# Tuning a minibinder against a bacterial PTS EIIA domain

The starting design was a 64-residue minibinder that laid two helices and their connecting loop against a bacterial PTS EIIA type-2 domain-containing protein.

Target sequence: MERSGGGGAMKLSELLQPGHILLDLAETRRTGAIHRVAALLEKDEGVIQFRGFYDELLARERLEATSLGNGVAFPHARTDHVKRLVLAVGRSVEGVQFENAGEKIHFIFVIGTPRRMVTEYLALVGVMARLLRQDDVRAKLLAAKTAEEFMATLAEDPEAV

Starting binder: MSEEEREEVRREFIELIEGIPKALEVFSKDDEVSREEMEKFFRFLLPDYKDDLIELLAAIIENQ

In silico complex, binder last:
């Protein structure tokens, strides 16, 4: 399913670019941290209306925590305020306090998806959740010195390439 | 509801019902994933689609 955009595997490298990655997230509180990471997408062509997208990110996070454990959170919104899947990530070595998850979060993956892109979104989060369960992957992501190194680690998974 | 609209509702419902198990399968691929971890991932997915599933089902029932 290489290179396929329809119904097949979604490559993380197709959704990320260096400008979508913040390696030194300074915010220590949940809402500010989510805002800072989401802001990386504000000028992205796929974001039709940033304020609406951001409001829906917060609404989803307040409904139920998006952490799956291991210090990773996936704040997201199914919304037509974006016209395609968009992704940004922030890393905090010190951690961000997510009270609704009961843990400190070291990686915040902000995702936006149009409501109709069900198959593509579900494939993406399945791969991301699997990848980020791996201790060695998270250790490499914490150690990455550049956005390019960060992206290369995510691309090492066969499903991610 | 027209036949075209009815078919689209069915298609959307099937897409959701098939897509969630596929995501669970991808999540657990090549790993030993506990029942608790699978349930947590399913609970992560569910709020995104619950209302859609209810609305689509209601539309299907209404036009049977």
């Amino acid at each position: 399913m290489e290179r396929s955009g329809g119904g097949g595997a979604m490559k993380l490298s197709e959704l990320l670019q260096p400008g979508h990655i913040l390696l030194d997230l300074a915010e220590t509180r949940r809402t500010g941290a989510i805002h800072r990471v989401a802001a990386l997408l504000e000028k992205d062509e796929g974001v039709i209306q940033f304020r609406g997208f951001y409001d829906e990110l917060l609404a989803r996070e307040r409904l139920e925590a998006t952490s799956l454990g291991n210090g990773v959170a996936f704040p997201h919104a199914r919304t037509d305020h974006v016209k395609r899947l968009v992704l940004a990530v922030g890393r905090s070595v010190e951690g961000v306090q997510f009270e609704n998850a009961g843990e400190k979060i070291h990686f915040i993956f902000v995702i936006g998806t149009p409501r109709r892109m069900v198959t593509e979104y579900l494939a993406l989060v399945g791969v991301m959740a699997r990848l980020l369960r791996q201790d060695d992957v998270r250790a490499k992501l914490l150690a990455a010195k550049t956005a390019e190194e960060f992206m290369a680690t995510l691309a090492e998974d066969p499903e991610a390439v | 509801m027209s036949e075209e609209e009815r078919e689209e509702v069915r298609r959307e419902f099937i897409e959701l019902i098939e897509g969630i198990p596929k995501a669970l399968e991808v999540f657990s691929k090549d790993d030993e994933v506990s029942r608790e971890e699978m349930e947590k991932f399913f609970r992560f997915l569910l709020p995104d689609y619950k209302d859609d599933l209810i609305e689509l089902l209601a539309a299907i029932i209404e036009n049977q």

The binder's Ile20, Ala23 and Leu45 gathered around target Leu122, while its Phe41 and Phe44 covered target Leu68 and Val125. Around this hydrophobic center, acidic binder residues paired with target Arg60, Arg78, Arg115 and Arg133.

Nothing here was measured: all structures and binding effects are computational predictions. Each mutant was built from, and compared with, the best design so far, called the incumbent.

## 1. Ile20Ala + Pro47His

Binder Ile20, in the first helix, rested on target Leu122, and Pro47, in the second, on target Arg60. Predicted affinity was higher, and the double mutant became the incumbent.

Ala20 only grazed Leu122, but His47 hydrogen-bonded to Arg60 and reached target Leu63 and Glu64. Binder Glu12 also gained a salt bridge to target Arg78. Histidine's wider reach may have helped, though neither mutation was tested alone.

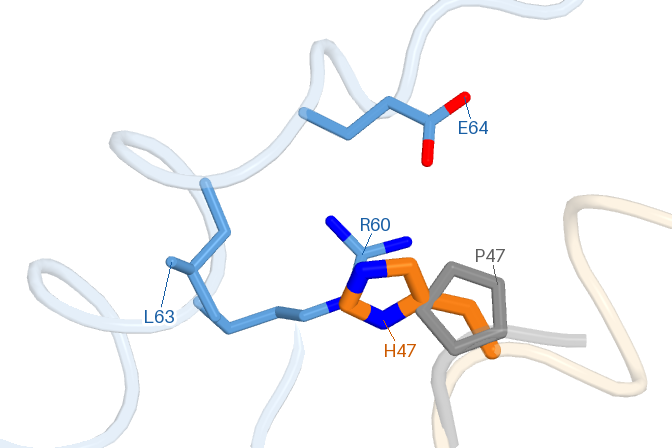
Pro47His, with the old side chain gray, the new one orange, and target Arg60, Leu63 and Glu64 blue. In every panel, a dashed line is a polar contact in that particular model; the text goes by what most predictions agree on, which may be fewer bonds.

## 2. Glu15Arg

In the first helix, Glu15 touched target Val118 and hydrogen-bonded to target Thr119, close to the like charge of Glu120. Computed binding went down, so glutamate stayed.

Arginine kept only the Val118 contact. The lost hydrogen bonds probably mattered more than any relief from charge repulsion.

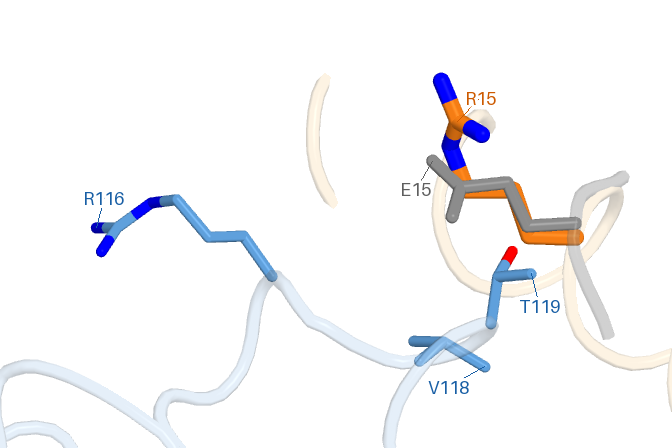
Glu15Arg beside target Arg116, Val118 and Thr119.

## 3. Gly19Ala

Gly19, also in the first helix, scarcely brushed target Leu122. The mutation was predicted to be harmful and was dropped.

Alanine contacted target Thr119 and Leu122, but binder Lys29 lost its salt bridge to target Glu159. Although alanine usually suits helices, its methyl group may have nudged this closely fitted one out of place.

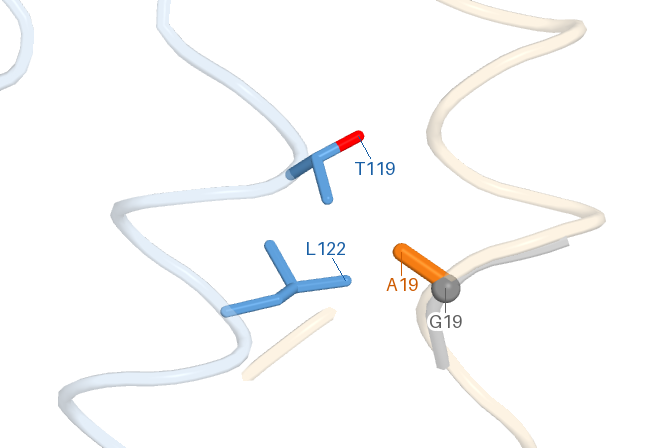
Gly19Ala with target Thr119 and Leu122.

## 4. His47Asp + Asp48Phe

Both second-helix residues engaged target Arg60, and Asp48 also hydrogen-bonded to target His76. This mutant was far inferior by the score and was discarded.

Asp47 took over the bonds to Arg60 and His76, but sat near negatively charged target Glu64. Phe48 lay against target His76, Ala77, Arg78, Thr113 and Tyr121. Charge repulsion, a bulky ring in a polar site, or both could have been responsible.

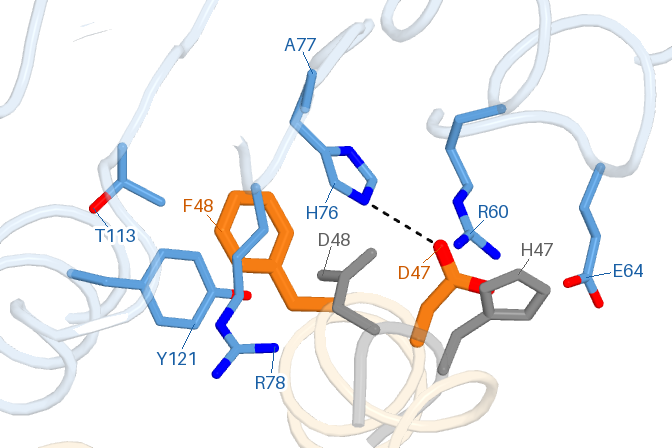
His47Asp + Asp48Phe among target Arg60, Glu64, His76, Arg78 and Tyr121.

## 5. Phe27Tyr

Near the end of the first helix, Phe27 leaned on target Ala129 and Arg133. Computed binding went up, and Tyr27 was carried forward.

Tyrosine made the same contacts, so they do not explain the gain. Nearby, binder Asp31 replaced Glu37 as the salt-bridge partner of target Arg133, and binder Asp30 lost its bridge to target Arg130.

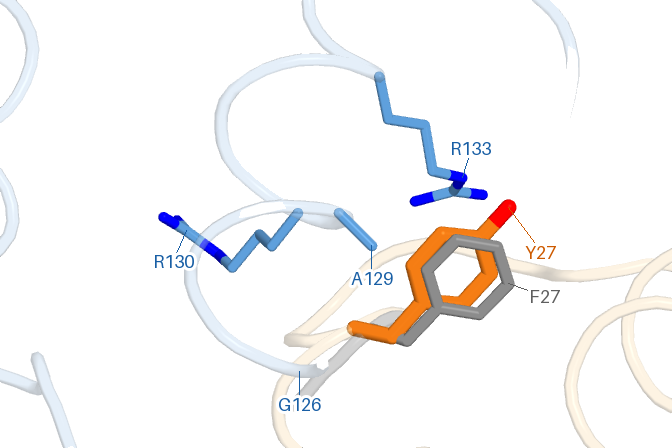
Phe27Tyr facing target Gly126, Ala129, Arg130 and Arg133.

## 6. Gly19Ala

In the new incumbent, Gly19 still only skimmed target Leu122. The alanine mutant was again predicted to bind worse, and glycine remained.

Ala19 met target Thr119 and Leu122 as before, but this time the losses included binder Phe41's contact with target Val125. Added bulk here seemed to unsettle other parts of the interface.

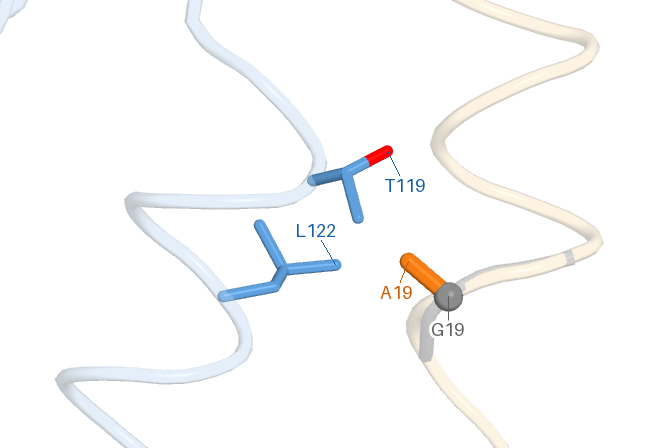
Gly19Ala next to target Thr119 and Leu122.

## 7. Tyr49Glu

Tyr49, in the second helix, lay across target Arg78 and Val118. Predicted affinity was much lower, leaving the incumbent in place.

Glutamate formed a salt bridge with Arg78 but gave up Val118, and binder His47 lost its hydrogen bond to target Arg60. Arg78 already had acidic partners, so another probably could not repay the loss of the ring's packing.

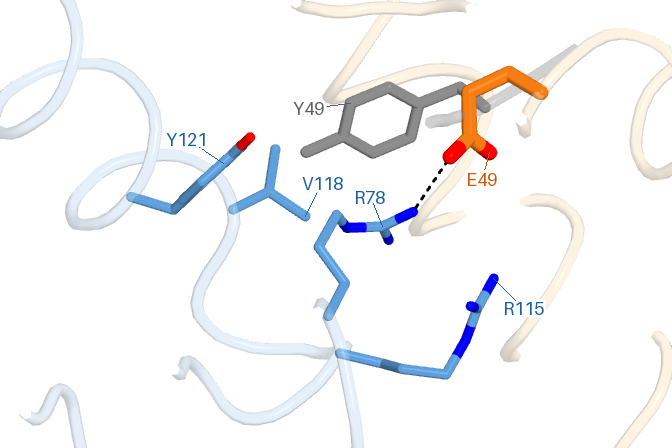
Tyr49Glu with target Arg78, Arg115, Val118 and Tyr121.

## 8. Asp31Lys

The binder's loop residue Asp31 formed a salt bridge with target Arg133. Reversing its charge was predicted to be helpful, and this mutant became the incumbent.

Despite their like charges, Lys31 lay against Arg133 and made a backbone hydrogen bond to it. Binder Glu37 regained its bridge to Arg133, while binder Asp30 bonded to target Arg130 and Gln134. The benefit plausibly came from this reorganized network.

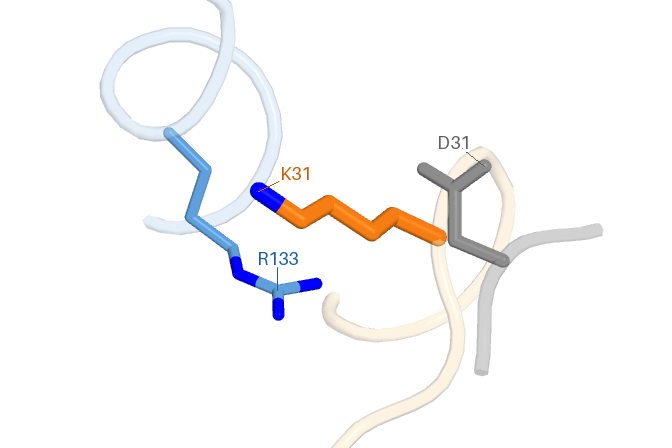
Asp31Lys alongside target Arg133.

## 9. Gly19Ala + Lys29Glu

Binder Gly19 sat at the edge of target Leu122, and Lys29, in the loop, paired with target Glu159. The mutant was inferior by the score, so neither mutation was kept.

Ala19 again touched target Thr119 and Leu122, while Glu29 switched to target Arg130. Because Gly19Ala was unfavorable alone, the effect of Lys29Glu remained unclear.

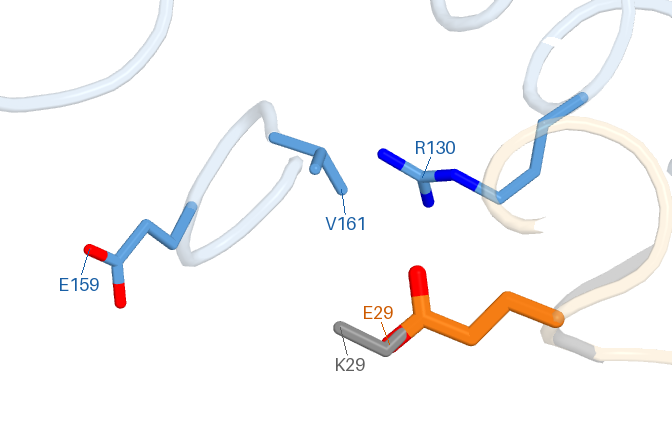
Lys29Glu near target Arg130, Glu159 and Val161.

## 10. Phe44Lys

From the second helix, Phe44 nestled among target Thr66, Leu68, Phe74, His76 and Val125. Computed binding went down sharply, and phenylalanine was retained.

Lysine traded all that packing for a hydrogen bond to the backbone of target Ser67. A flexible, charged side chain was probably a poor filler for this largely hydrophobic pocket.

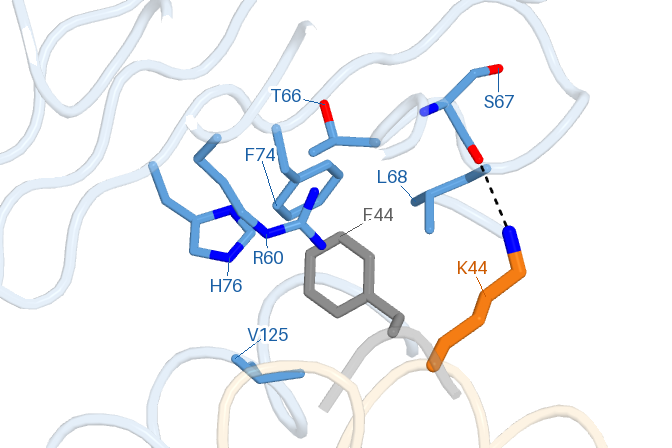
Phe44Lys amid target Thr66, Ser67, Leu68, Phe74, His76 and Val125.

## 11. Ala23Asp + Tyr49Phe

Binder Ala23 sat against target Leu122, and binder Tyr49 against target Arg78 and Val118. The pair was predicted to be very harmful and was rejected.

The mutant could not be placed reliably on the target. Burying aspartate against leucine seems a likelier cause than losing tyrosine's hydroxyl, but the two were not separated.

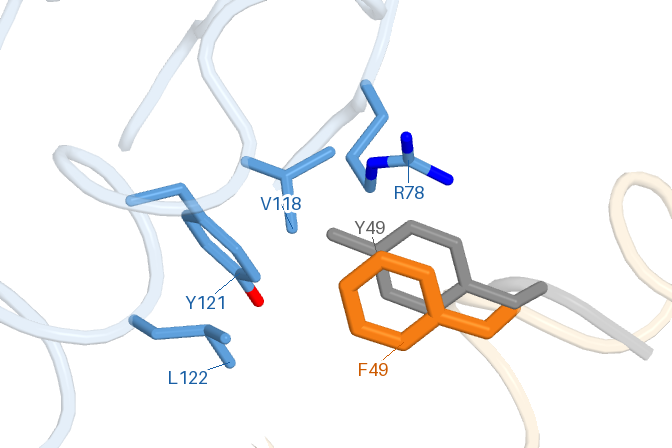
Tyr49Phe with target Arg78, Val118, Tyr121 and Leu122.

## 12. Phe13Val

Phe13, in the first helix, had no lasting contact with the target. Predicted affinity was about the same, and the incumbent stood.

Valine made no lasting contact either, which probably explains the tolerance.

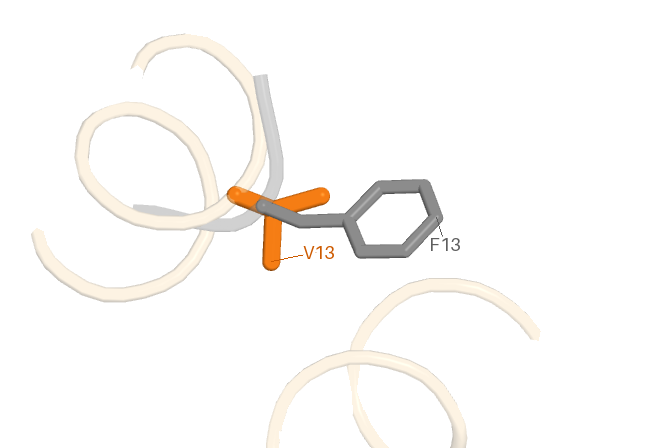
Phe13Val, with no target residue close enough to draw.

## 13. Lys40Arg

Lys40, in the second helix, rested on target Leu68. The swap was predicted to be harmless but offered no clear gain, so lysine stayed.

Arginine preserved that contact and added a hydrogen bond to the backbone of target Ser67. Either long side chain apparently covered the leucine adequately.

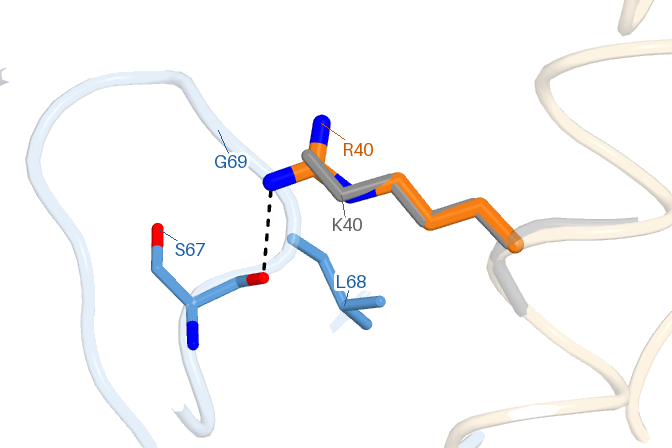
Lys40Arg beside target Ser67, Leu68 and Gly69.

## 14. Tyr27Ala

Binder Tyr27 touched target Ala129 and Arg133, with a backbone hydrogen bond to the latter. Computed binding hardly moved, and the incumbent kept tyrosine.

Alanine lost the packing but held the backbone bond, suggesting that the ring was dispensable in this incumbent.

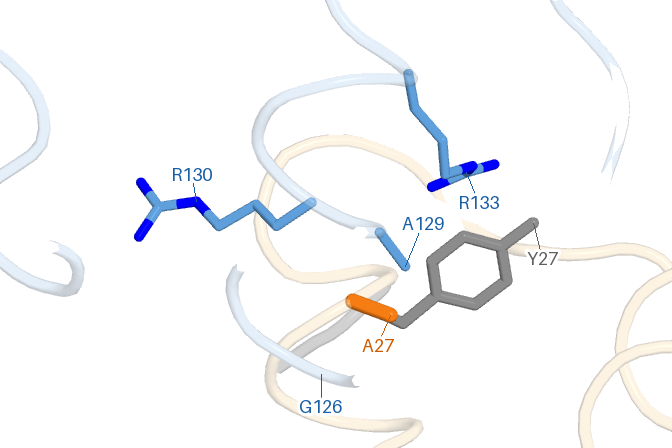
Tyr27Ala opposite target Gly126, Ala129, Arg130 and Arg133.

## 15. Lys29Gly + Asp30Asn

In the binder's loop, Lys29 paired with target Glu159, and Asp30 bonded to target Arg130 and Gln134. The mutant was predicted to bind worse and was set aside.

Neither replacement held a steady contact, and binder Lys31 and Glu32 lost their backbone hydrogen bonds to target Arg133. Missing charges, a floppier backbone, or both may have loosened the loop.

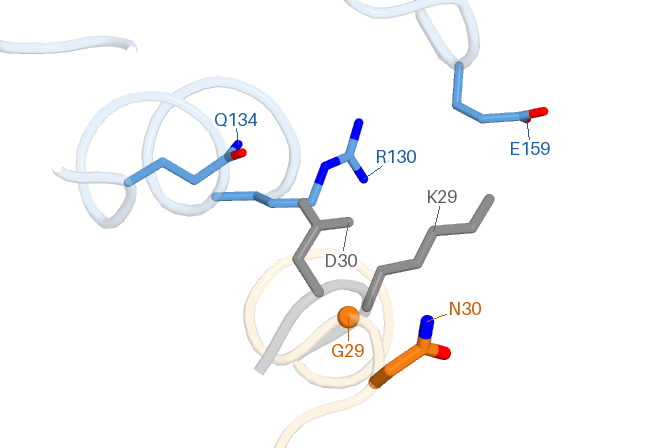
Lys29Gly + Asp30Asn near target Arg130, Gln134 and Glu159.

## 16. Tyr27Glu

The incumbent's Tyr27 lay over target Ala129 and Arg133. With glutamate there, predicted affinity was far lower, and the mutation was not adopted.

No trustworthy binding arrangement emerged, so contacts cannot explain the drop. Since alanine was tolerated, the likely problem was a negative charge in a partly buried spot, rather than loss of the ring.

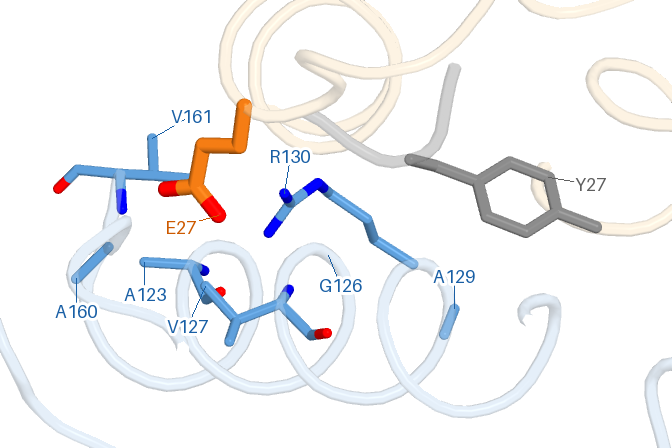
Tyr27Glu laid onto the earlier design's pose, near target Gly126, Val127, Ala129 and Arg130.

## The final design

The best design was mutant 8, carrying Ile20Ala + Phe27Tyr + Asp31Lys + Pro47His. It was far superior to the start by the score, and its interface was confidently predicted.

Final binder: MSEEEREEVRREFIELIEGAPKALEVYSKDKEVSREEMEKFFRFLLHDYKDDLIELLAAIIENQ

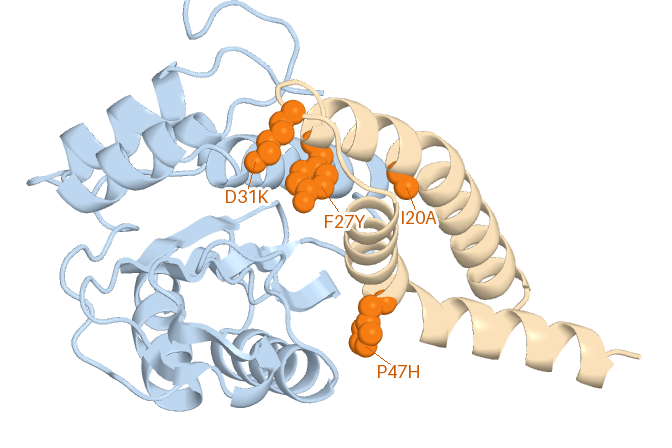
The final complex, with the target pale blue, the binder pale orange, and side chains that differ from the start as orange spheres.

## What this target wants

At the center, the predictions favor aromatic packing: binder Phe44 in the pocket around target Leu68, Phe74 and Val125, and binder Tyr49 over target Arg78 and Val118. Near target Leu122, they favor glycine at binder position 19, and the best design had alanine at 20 and 23.

Around the rim, they favor well-matched polar groups: binder Glu15 at target Thr119, binder His47 and Asp48 at target Arg60, and a charged loop of Lys29, Asp30 and Lys31 facing target Glu159, Arg130 and Arg133. The evidence for binder positions 20, 23, 29, 30, 47 and 48 came only from double mutants.

Valine at binder position 13, alanine at 27 and arginine at 40 were predicted to be tolerated. The predictions argue most strongly against putting charged side chains in place of the rings at 27, 44 and 49, even when a new salt bridge or hydrogen bond is on offer.